Designing a nanobody against an anti-sigma factor antagonist

The chemical problem at this site is to satisfy several kinds of surface at once. An exposed strand offers backbone hydrogen bonds, isoleucines and leucines beside it offer nonpolar contact, and arginines and glutamates surround them with charge. The target is an anti-sigma factor antagonist from an Acidobacteriota bacterium, possibly a single domain of that protein.

Target sequence: MSLSIEIRQIEVVVVLELAGRLSVLEPEVKQIARRLIERGARFFIINLANVSYLDNFGLGQLCWIYTVVRNRGGDMKLLKPTPRIKQLLNITKLDTVFESCDREADAIASMPVVRTSVSV

Starting nanobody: QVQLQESGGGLVMTGGSLRLSCAVSGRTFSIELIAWFRQAPGKEREFVSGMRWDGVIRYSADSVKDRFTISRDKTKNTVYLQMNSLKPEDTAVYYCAAQLDDEIDLFNPNEGFDYWGQGTQVTVSS

This is the structural model for those sequences.
Amino acid sequence: MSLSIEIRQIEVVVVLELAGRLSVLEPEVKQIARRLIERGARFFIINLANVSYLDNFGLGQLCWIYTVVRNRGGDMKLLKPTPRIKQLLNITKLDTVFESCDREADAIASMPVVRTSVSV
Amino acid sequence: QVQLQESGGGLVMTGGSLRLSCAVSGRTFSIELIAWFRQAPGKEREFVSGMRWDGVIRYSADSVKDRFTISRDKTKNTVYLQMNSLKPEDTAVYYCAAQLDDEIDLFNPNEGFDYWGQGTQVTVSS
């Protein structure tokens, strides 16, 4: 019923590994992202592999992070969204906004600041 | 004032496990963040793992991803580092540290920690 967050940094990329629920009672993702952005973080990977519940409030937190970092020249990517989460992203059309990856290495490599010569 | 005392270090074989303990005493209500650092001979002290006092947010160095887990016993003001799948490169003196701010500086993790323990030796042999 709760959320836990594990934070790692790989060079300039911050990885947020979420476990549990991401909804109205779990505002911690936006809160910690805001503080990290205030201290200079610009590139985020949000690992969704262990998110058991995600609704529109949780999506709103992800949209906020995306908007803020994009406005500051950064980026945000999703990692390992579950089939249920992929369906939610499709229904809401957020799959046209967020880039999703199945492997952390691919998400890191695709960040604009890390690679400029790599394409699909 | 906050006082930190590490224990649980020792000699272990590659692939083995250890659990380190950090007993926290004093004005524990002022602690926002607690963390483990390590220092190998001839190397600079490096961040290993940390957590907010409420346990919701944890931090990990990439080098210990999926092997080390920080946790806390609320009833004893004791913080643990469960270390699994140990490797010789994990050999170091491990330190517990406390910070009054609830955010670690990921670029300069040693900065901002106000209180430090004396350290406990972990040696991983092949």

All structures and binding changes here are computed, not measured. Numbering runs sequentially along each chain and follows no antibody scheme.

At the start, the nanobody's CDR2 loop and adjoining framework pair with the target strand around Ile5 and Ile7, while CDR3 reaches the target helix bearing Arg35, Leu36 and Arg39. Every swap is in the nanobody. Each variant is built on and compared with the working design, the best so far, and its swaps carry forward only where stated.

1. Val56 in CDR2 hydrogen-bonds through its backbone to target Ile5 and rests against target Glu28. Does Val56Gly gain or lose predicted affinity? Prediction: It loses a great deal, and no reliable pose emerges. Glycine removes the side chain and makes the backbone more flexible, which probably undermines the strand pairing.

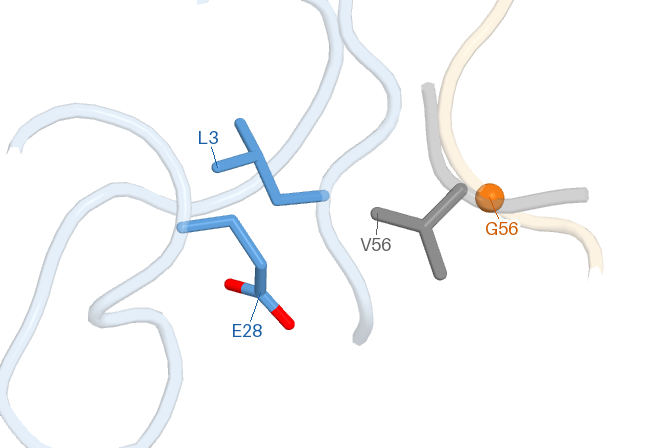
Val56Gly laid onto the earlier pose near target Leu3 and Glu28, with the old side chain gray, the new residue orange and target residues blue. In every panel, a dashed line is a polar contact in that particular model; the text follows the consensus of the predictions, so the two can differ.

2. Ile57 in CDR2 nestles among target Ile5, Ile7 and Ile32. What is the verdict on Ile57Val: tighter, looser or the same? Prediction: About the same. Valine keeps Ile7 and Ile32 but gives up Ile5. Elsewhere, Val56 leaves target Glu28 and Asp105 loses its salt bridge to target Arg39. A smaller branched, nonpolar side chain seems adequate here.

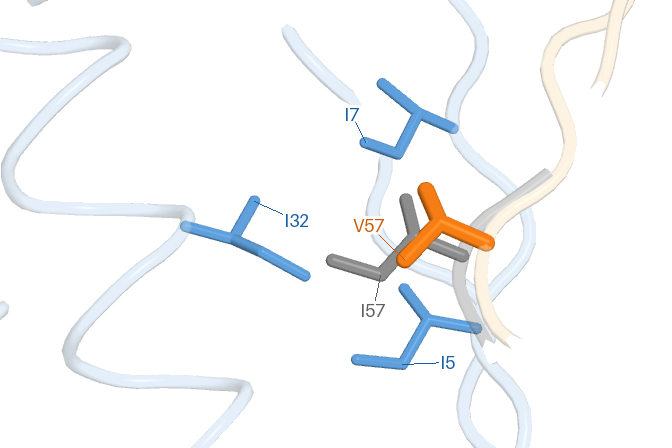
Ile57Val with target Ile5, Ile7 and Ile32.

3. Arg58 in CDR2 makes backbone hydrogen bonds to target Ile5 and Ile7 and a salt bridge to Glu6, while Leu106 in CDR3 touches target Leu36. Is Arg58Lys/Leu106Gly an improvement? Prediction: No, a large step backward, with no dependable pose. Lysine keeps the charge, so the lost leucine is the likelier cause, though the swaps are not separated.

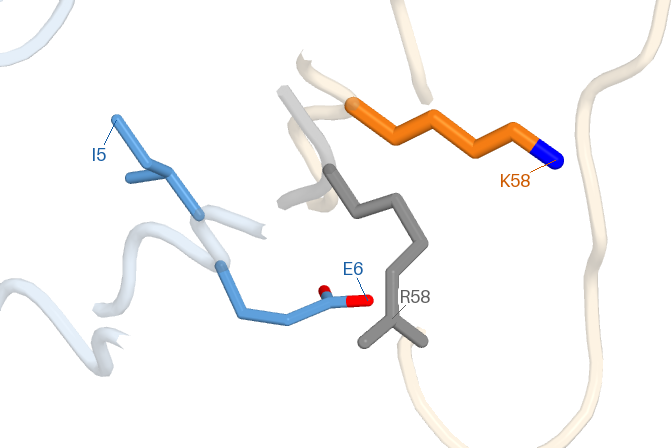
Arg58Lys with target Ile5 and Glu6.

4. Asp101 in CDR3 has no steady contact with the target. Does Asp101Trp raise or lower the expected affinity? Prediction: It lowers it sharply, and the model cannot place the nanobody with confidence. The contacts do not explain this, though a bulky ring replacing a small acid might distort the loop.

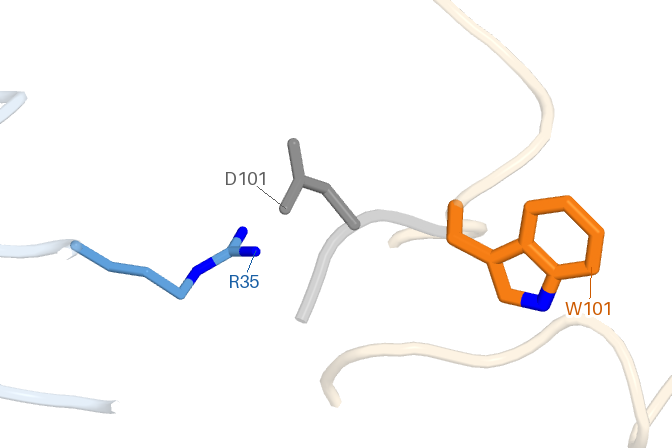
Asp101Trp laid onto the earlier pose near target Arg35.

5. Arg58 pairs with the target strand and forms a salt bridge with its Glu6. Is modelled binding tighter, looser or the same with Arg58Tyr? Prediction: Much the same. Tyrosine keeps the backbone bonds and lies against Glu6. Glu103 gains a hydrogen bond involving backbone with target Arg39, while Asp105 loses its salt bridge there. The charge at position 58 appears dispensable.

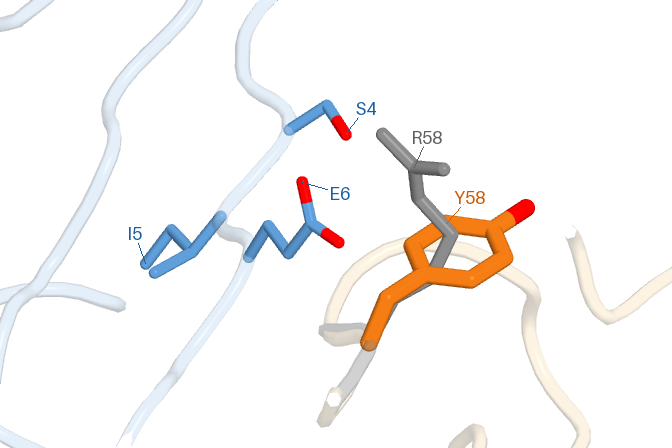
Arg58Tyr with target Ser4, Ile5 and Glu6.

6. Ile57 sits in the target's isoleucine cluster, and Phe107 in CDR3 leans on target Gln9. Does Ile57His/Phe107Met improve on the working design? Prediction: No, it falls far behind and finds no convincing pose. A polar ring plausibly suits the isoleucines poorly, but losing the flat phenylalanine may also matter.

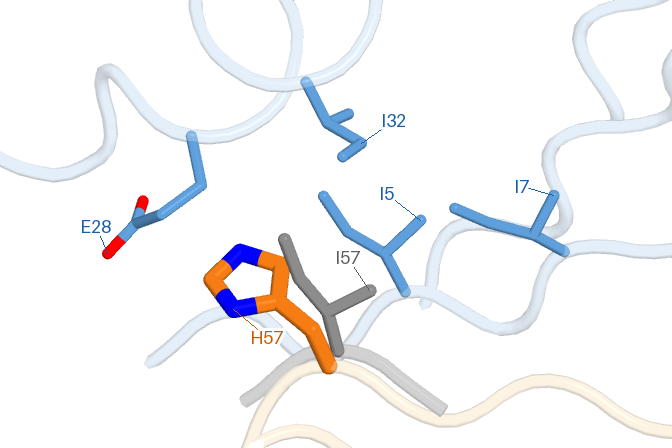
Ile57His laid onto the earlier pose among target Ile5, Ile7, Glu28 and Ile32.

7. Glu103 in CDR3 lies against target Arg35 and forms salt bridges with both Arg35 and Arg39. Does Glu103Asp gain or lose predicted affinity? Prediction: It gains, and joins the working design. Aspartate only grazes target Ile32, Arg35 and Arg39, and Asp105 loses its bridge to Arg39, so the contacts do not account for the gain. The shorter acid may fit the loop more comfortably.

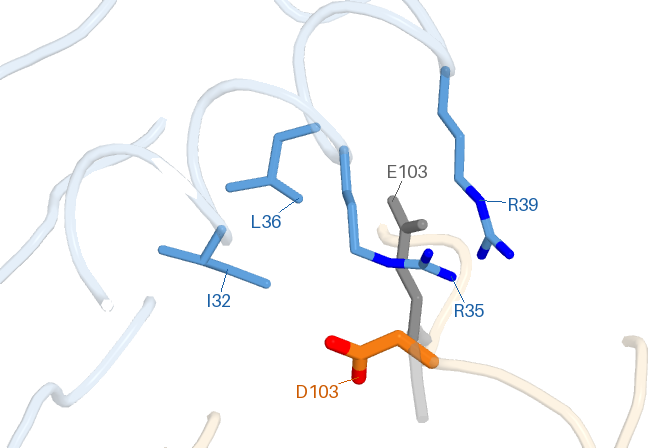
Glu103Asp with target Ile32, Arg35, Leu36 and Arg39.

8. Val56 touches target Ile5 and Glu28, whereas Gly112 in CDR3 makes no lasting target contact. Is Val56Ile/Gly112Thr tighter, looser or the same? Prediction: Tighter, and both swaps carry forward. Isoleucine keeps valine's contacts, and threonine has no steady partner on the target. Extra nonpolar bulk at 56 or a stiffer CDR3 could be responsible, so neither swap alone gets the credit.

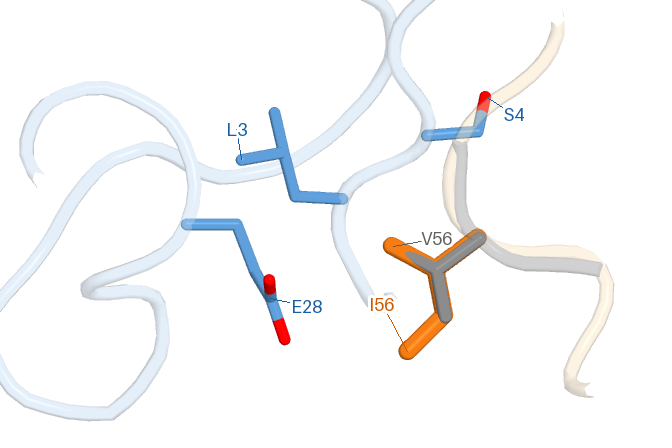
Val56Ile with target Leu3, Ser4 and Glu28.

9. Arg52 in CDR2 only brushes target Glu28. Is Arg52Lys a step forward? Prediction: No, a step backward. Lysine sits close to target Arg35, where like charges may repel. Arginine may also help shape the binding surface in a way its light contact does not reveal.

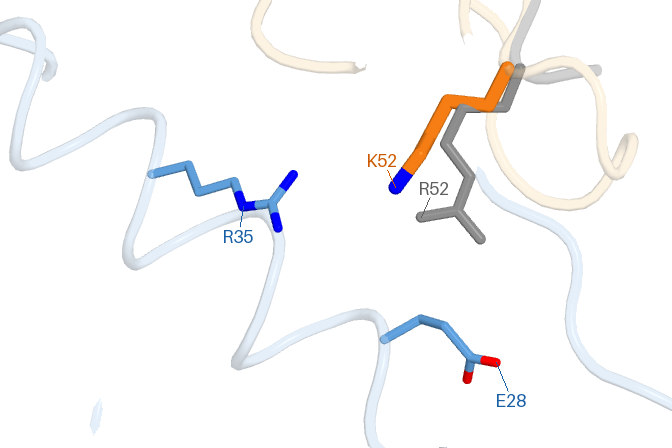
Arg52Lys with target Glu28 and Arg35.

10. In CDR3, Ile104 skims target Arg39 and Leu106 rests on target Leu36. What does Ile104Leu/Leu106Arg do to computed affinity? Prediction: It cuts it heavily, leaving no trustworthy pose. Arginine brings positive charge to a nonpolar contact near the target's own arginines, a likely liability, although the swap at 104 could contribute.

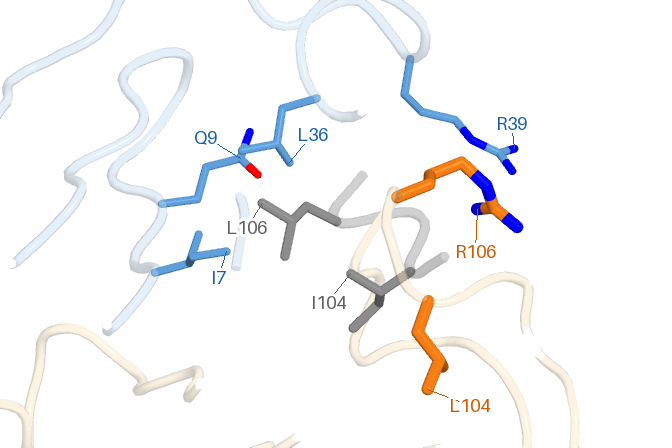
Ile104Leu/Leu106Arg with target Ile7, Gln9, Leu36 and Arg39.

11. In the current working design, Ile56 contacts target Ile5 and Glu28, and Asp103 forms a salt bridge with target Arg39. What is the verdict on Ile56Thr/Asp103Glu? Prediction: Much looser. Glutamate bridges to both Arg35 and Arg39, but threonine loses the backbone bond and makes only faint contact with target Leu3, Ile5 and Glu28. Ile57 also slips off Ile5. Weaker strand pairing and the reversal of an earlier gain may both count.

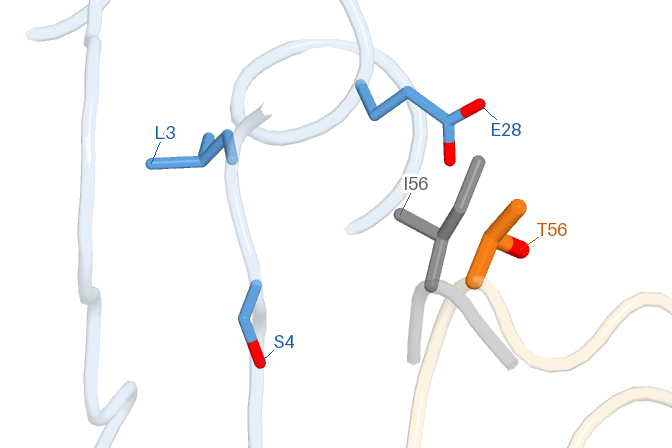
Ile56Thr with target Leu3, Ser4 and Glu28.

12. Ile56 bonds to the target strand and touches Glu28, while Glu111 in CDR3 has no consistent target contact. Is Ile56Gly/Glu111Ala an improvement? Prediction: No, it is far worse, with no settled pose. The glycine echoes variant 1, but the alanine's share is unknown.

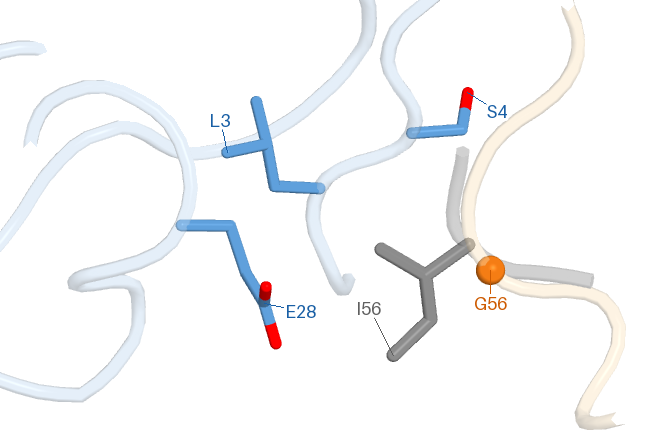
Ile56Gly laid onto the earlier pose near target Leu3, Ser4 and Glu28.

13. Arg52 lightly touches target Glu28, and Ile57 meets target Ile5, Ile7 and Ile32. Does Arg52Leu/Ile57Val gain or lose predicted affinity? Prediction: It loses substantially. Valine keeps those isoleucine contacts, leucine just reaches target Arg35, and Leu106 picks up target Ile7. In the framework, however, Ser60 loses its backbone bond to Ile7, and Asp62 moves away from target Ile10 and Glu104. Since Ile57Val alone was tolerated earlier, suspicion falls on Arg52Leu.

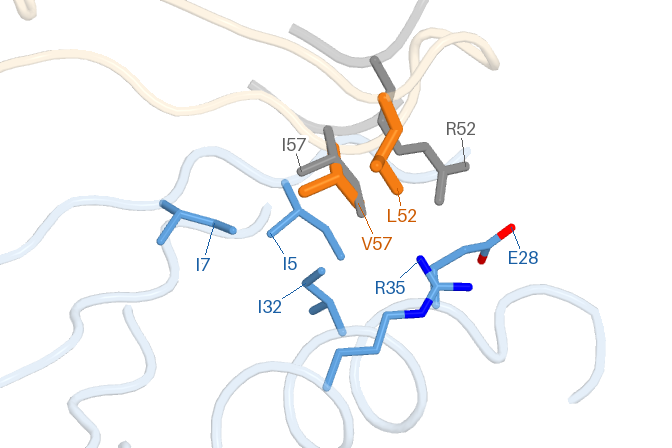
Arg52Leu/Ile57Val with target Ile5, Ile7, Glu28, Ile32 and Arg35.

14. Arg52 and Ile56 both approach target Glu28, and Ile56 also bonds to target Ile5. Is Arg52Leu/Ile56Gly tighter, looser or the same? Prediction: Far looser, and no credible pose appears. Each swap has featured in another poor variant, so both may contribute.

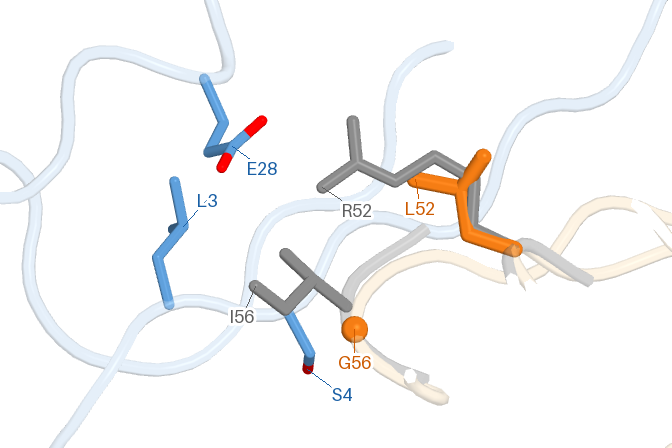
Arg52Leu/Ile56Gly laid onto the earlier pose near target Leu3, Ser4 and Glu28.

15. Ile56 holds target Ile5 through its backbone and lies against Glu28. Does Ile56Gly on its own improve the working design? Prediction: No, it is plainly worse. Glycine has only glancing contact with target Ser4 and Ile5, and the hydrogen bond is gone, suggesting that the side chain helps position the backbone. The milder loss hints that the partner swaps in variants 12 and 14 add harm.

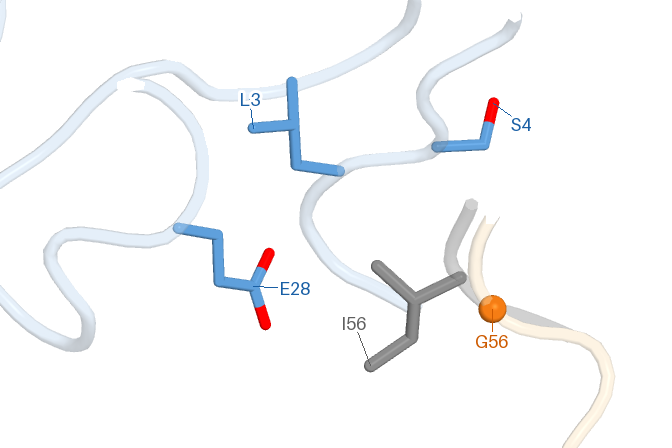
Ile56Gly with target Leu3, Ser4 and Glu28.

16. Ile56 and Arg58 both hydrogen-bond to the target's backbone, and Ile56 also touches target Glu28. Does Ile56His/Arg58Asn raise or lower the expected affinity? Prediction: It lowers it greatly. The backbone bonds at both positions survive, but histidine no longer packs against Glu28. Pairing alone is apparently insufficient, and both new residues generally favor strands less than those they replace. Their effects cannot be separated.

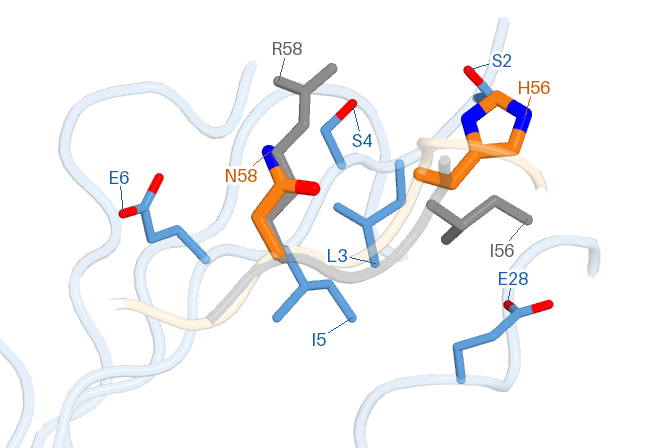
Ile56His/Arg58Asn with target Leu3, Ser4, Ile5, Glu6 and Glu28.

17. Asp102 in CDR3 forms a salt bridge with target Arg35. Is modelled binding tighter, looser or the same with Asp102Glu? Prediction: About the same. Glutamate keeps the bridge and adds a hydrogen bond involving backbone with Arg35, while Asp103 loses its bridge to target Arg39. These changes may cancel.

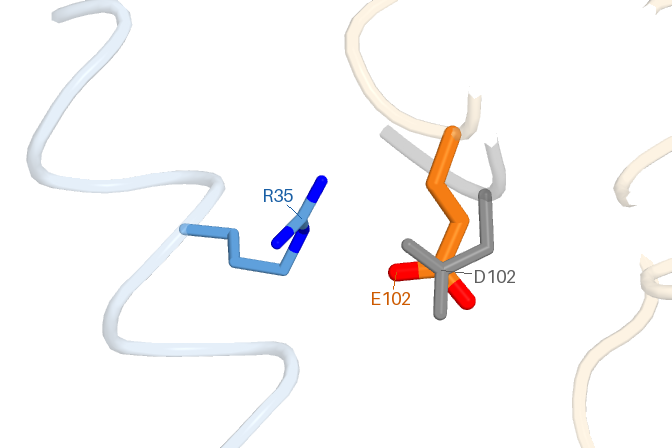
Asp102Glu with target Arg35.

18. Leu106 makes a nonpolar contact with target Leu36. Is Leu106Lys an improvement? Prediction: No, a large step backward, without a reliable pose. This single swap shows that the position matters. Glycine, arginine and lysine here all accompany heavy predicted losses, consistent with a need for nonpolar bulk.

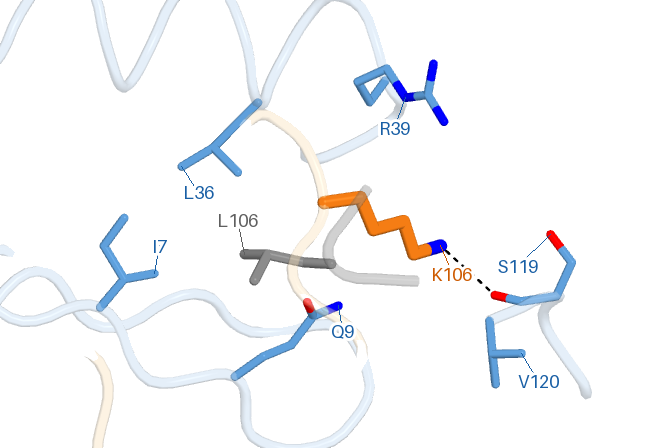
Leu106Lys with target Ile7, Gln9, Leu36 and Arg39.

The best design overall is variant 8, which carries Val56Ile/Glu103Asp/Gly112Thr. It is predicted to bind far better than the starting nanobody, although its modelled interface is only moderately certain.

Final nanobody: QVQLQESGGGLVMTGGSLRLSCAVSGRTFSIELIAWFRQAPGKEREFVSGMRWDGIIRYSADSVKDRFTISRDKTKNTVYLQMNSLKPEDTAVYYCAAQLDDDIDLFNPNETFDYWGQGTQVTVSS

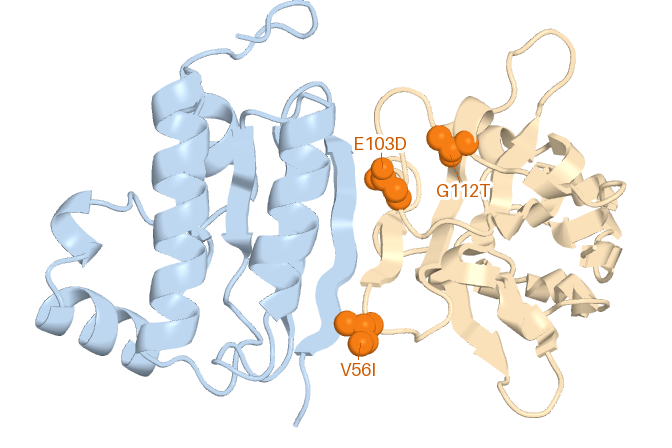
The final complex, with the target pale blue, the nanobody pale orange and the side chains that differ from the start as orange spheres.

What does this target want from a binder? The predictions favor a strand, formed by nanobody positions 56 to 60, paired with target Ile5 and Ile7. Position 56 does best with a branched, nonpolar side chain, and isoleucine or valine suits position 57 against the target's isoleucines. Position 58 accepts arginine or tyrosine. Tyr59, Ser60, Asp62 and Lys65 extend the interface along target Glu6 to Ile10, but remain untested.

In CDR3, the predictions favor acids facing target Arg35 and Arg39: either acid at 102, and aspartate at 103, although glutamate there makes more salt bridges. Asp105 also meets Arg39. Leucine is favored at 106 against target Leu36, and Phe107, never swapped alone, rests on target Gln9 and Ala41.

The predictions argue against glycine at 56, positive charge at 106, tryptophan at 101 and replacing Arg52, even with lysine. Polar residues at 56 or 57 also look risky, though they appear only in paired swaps.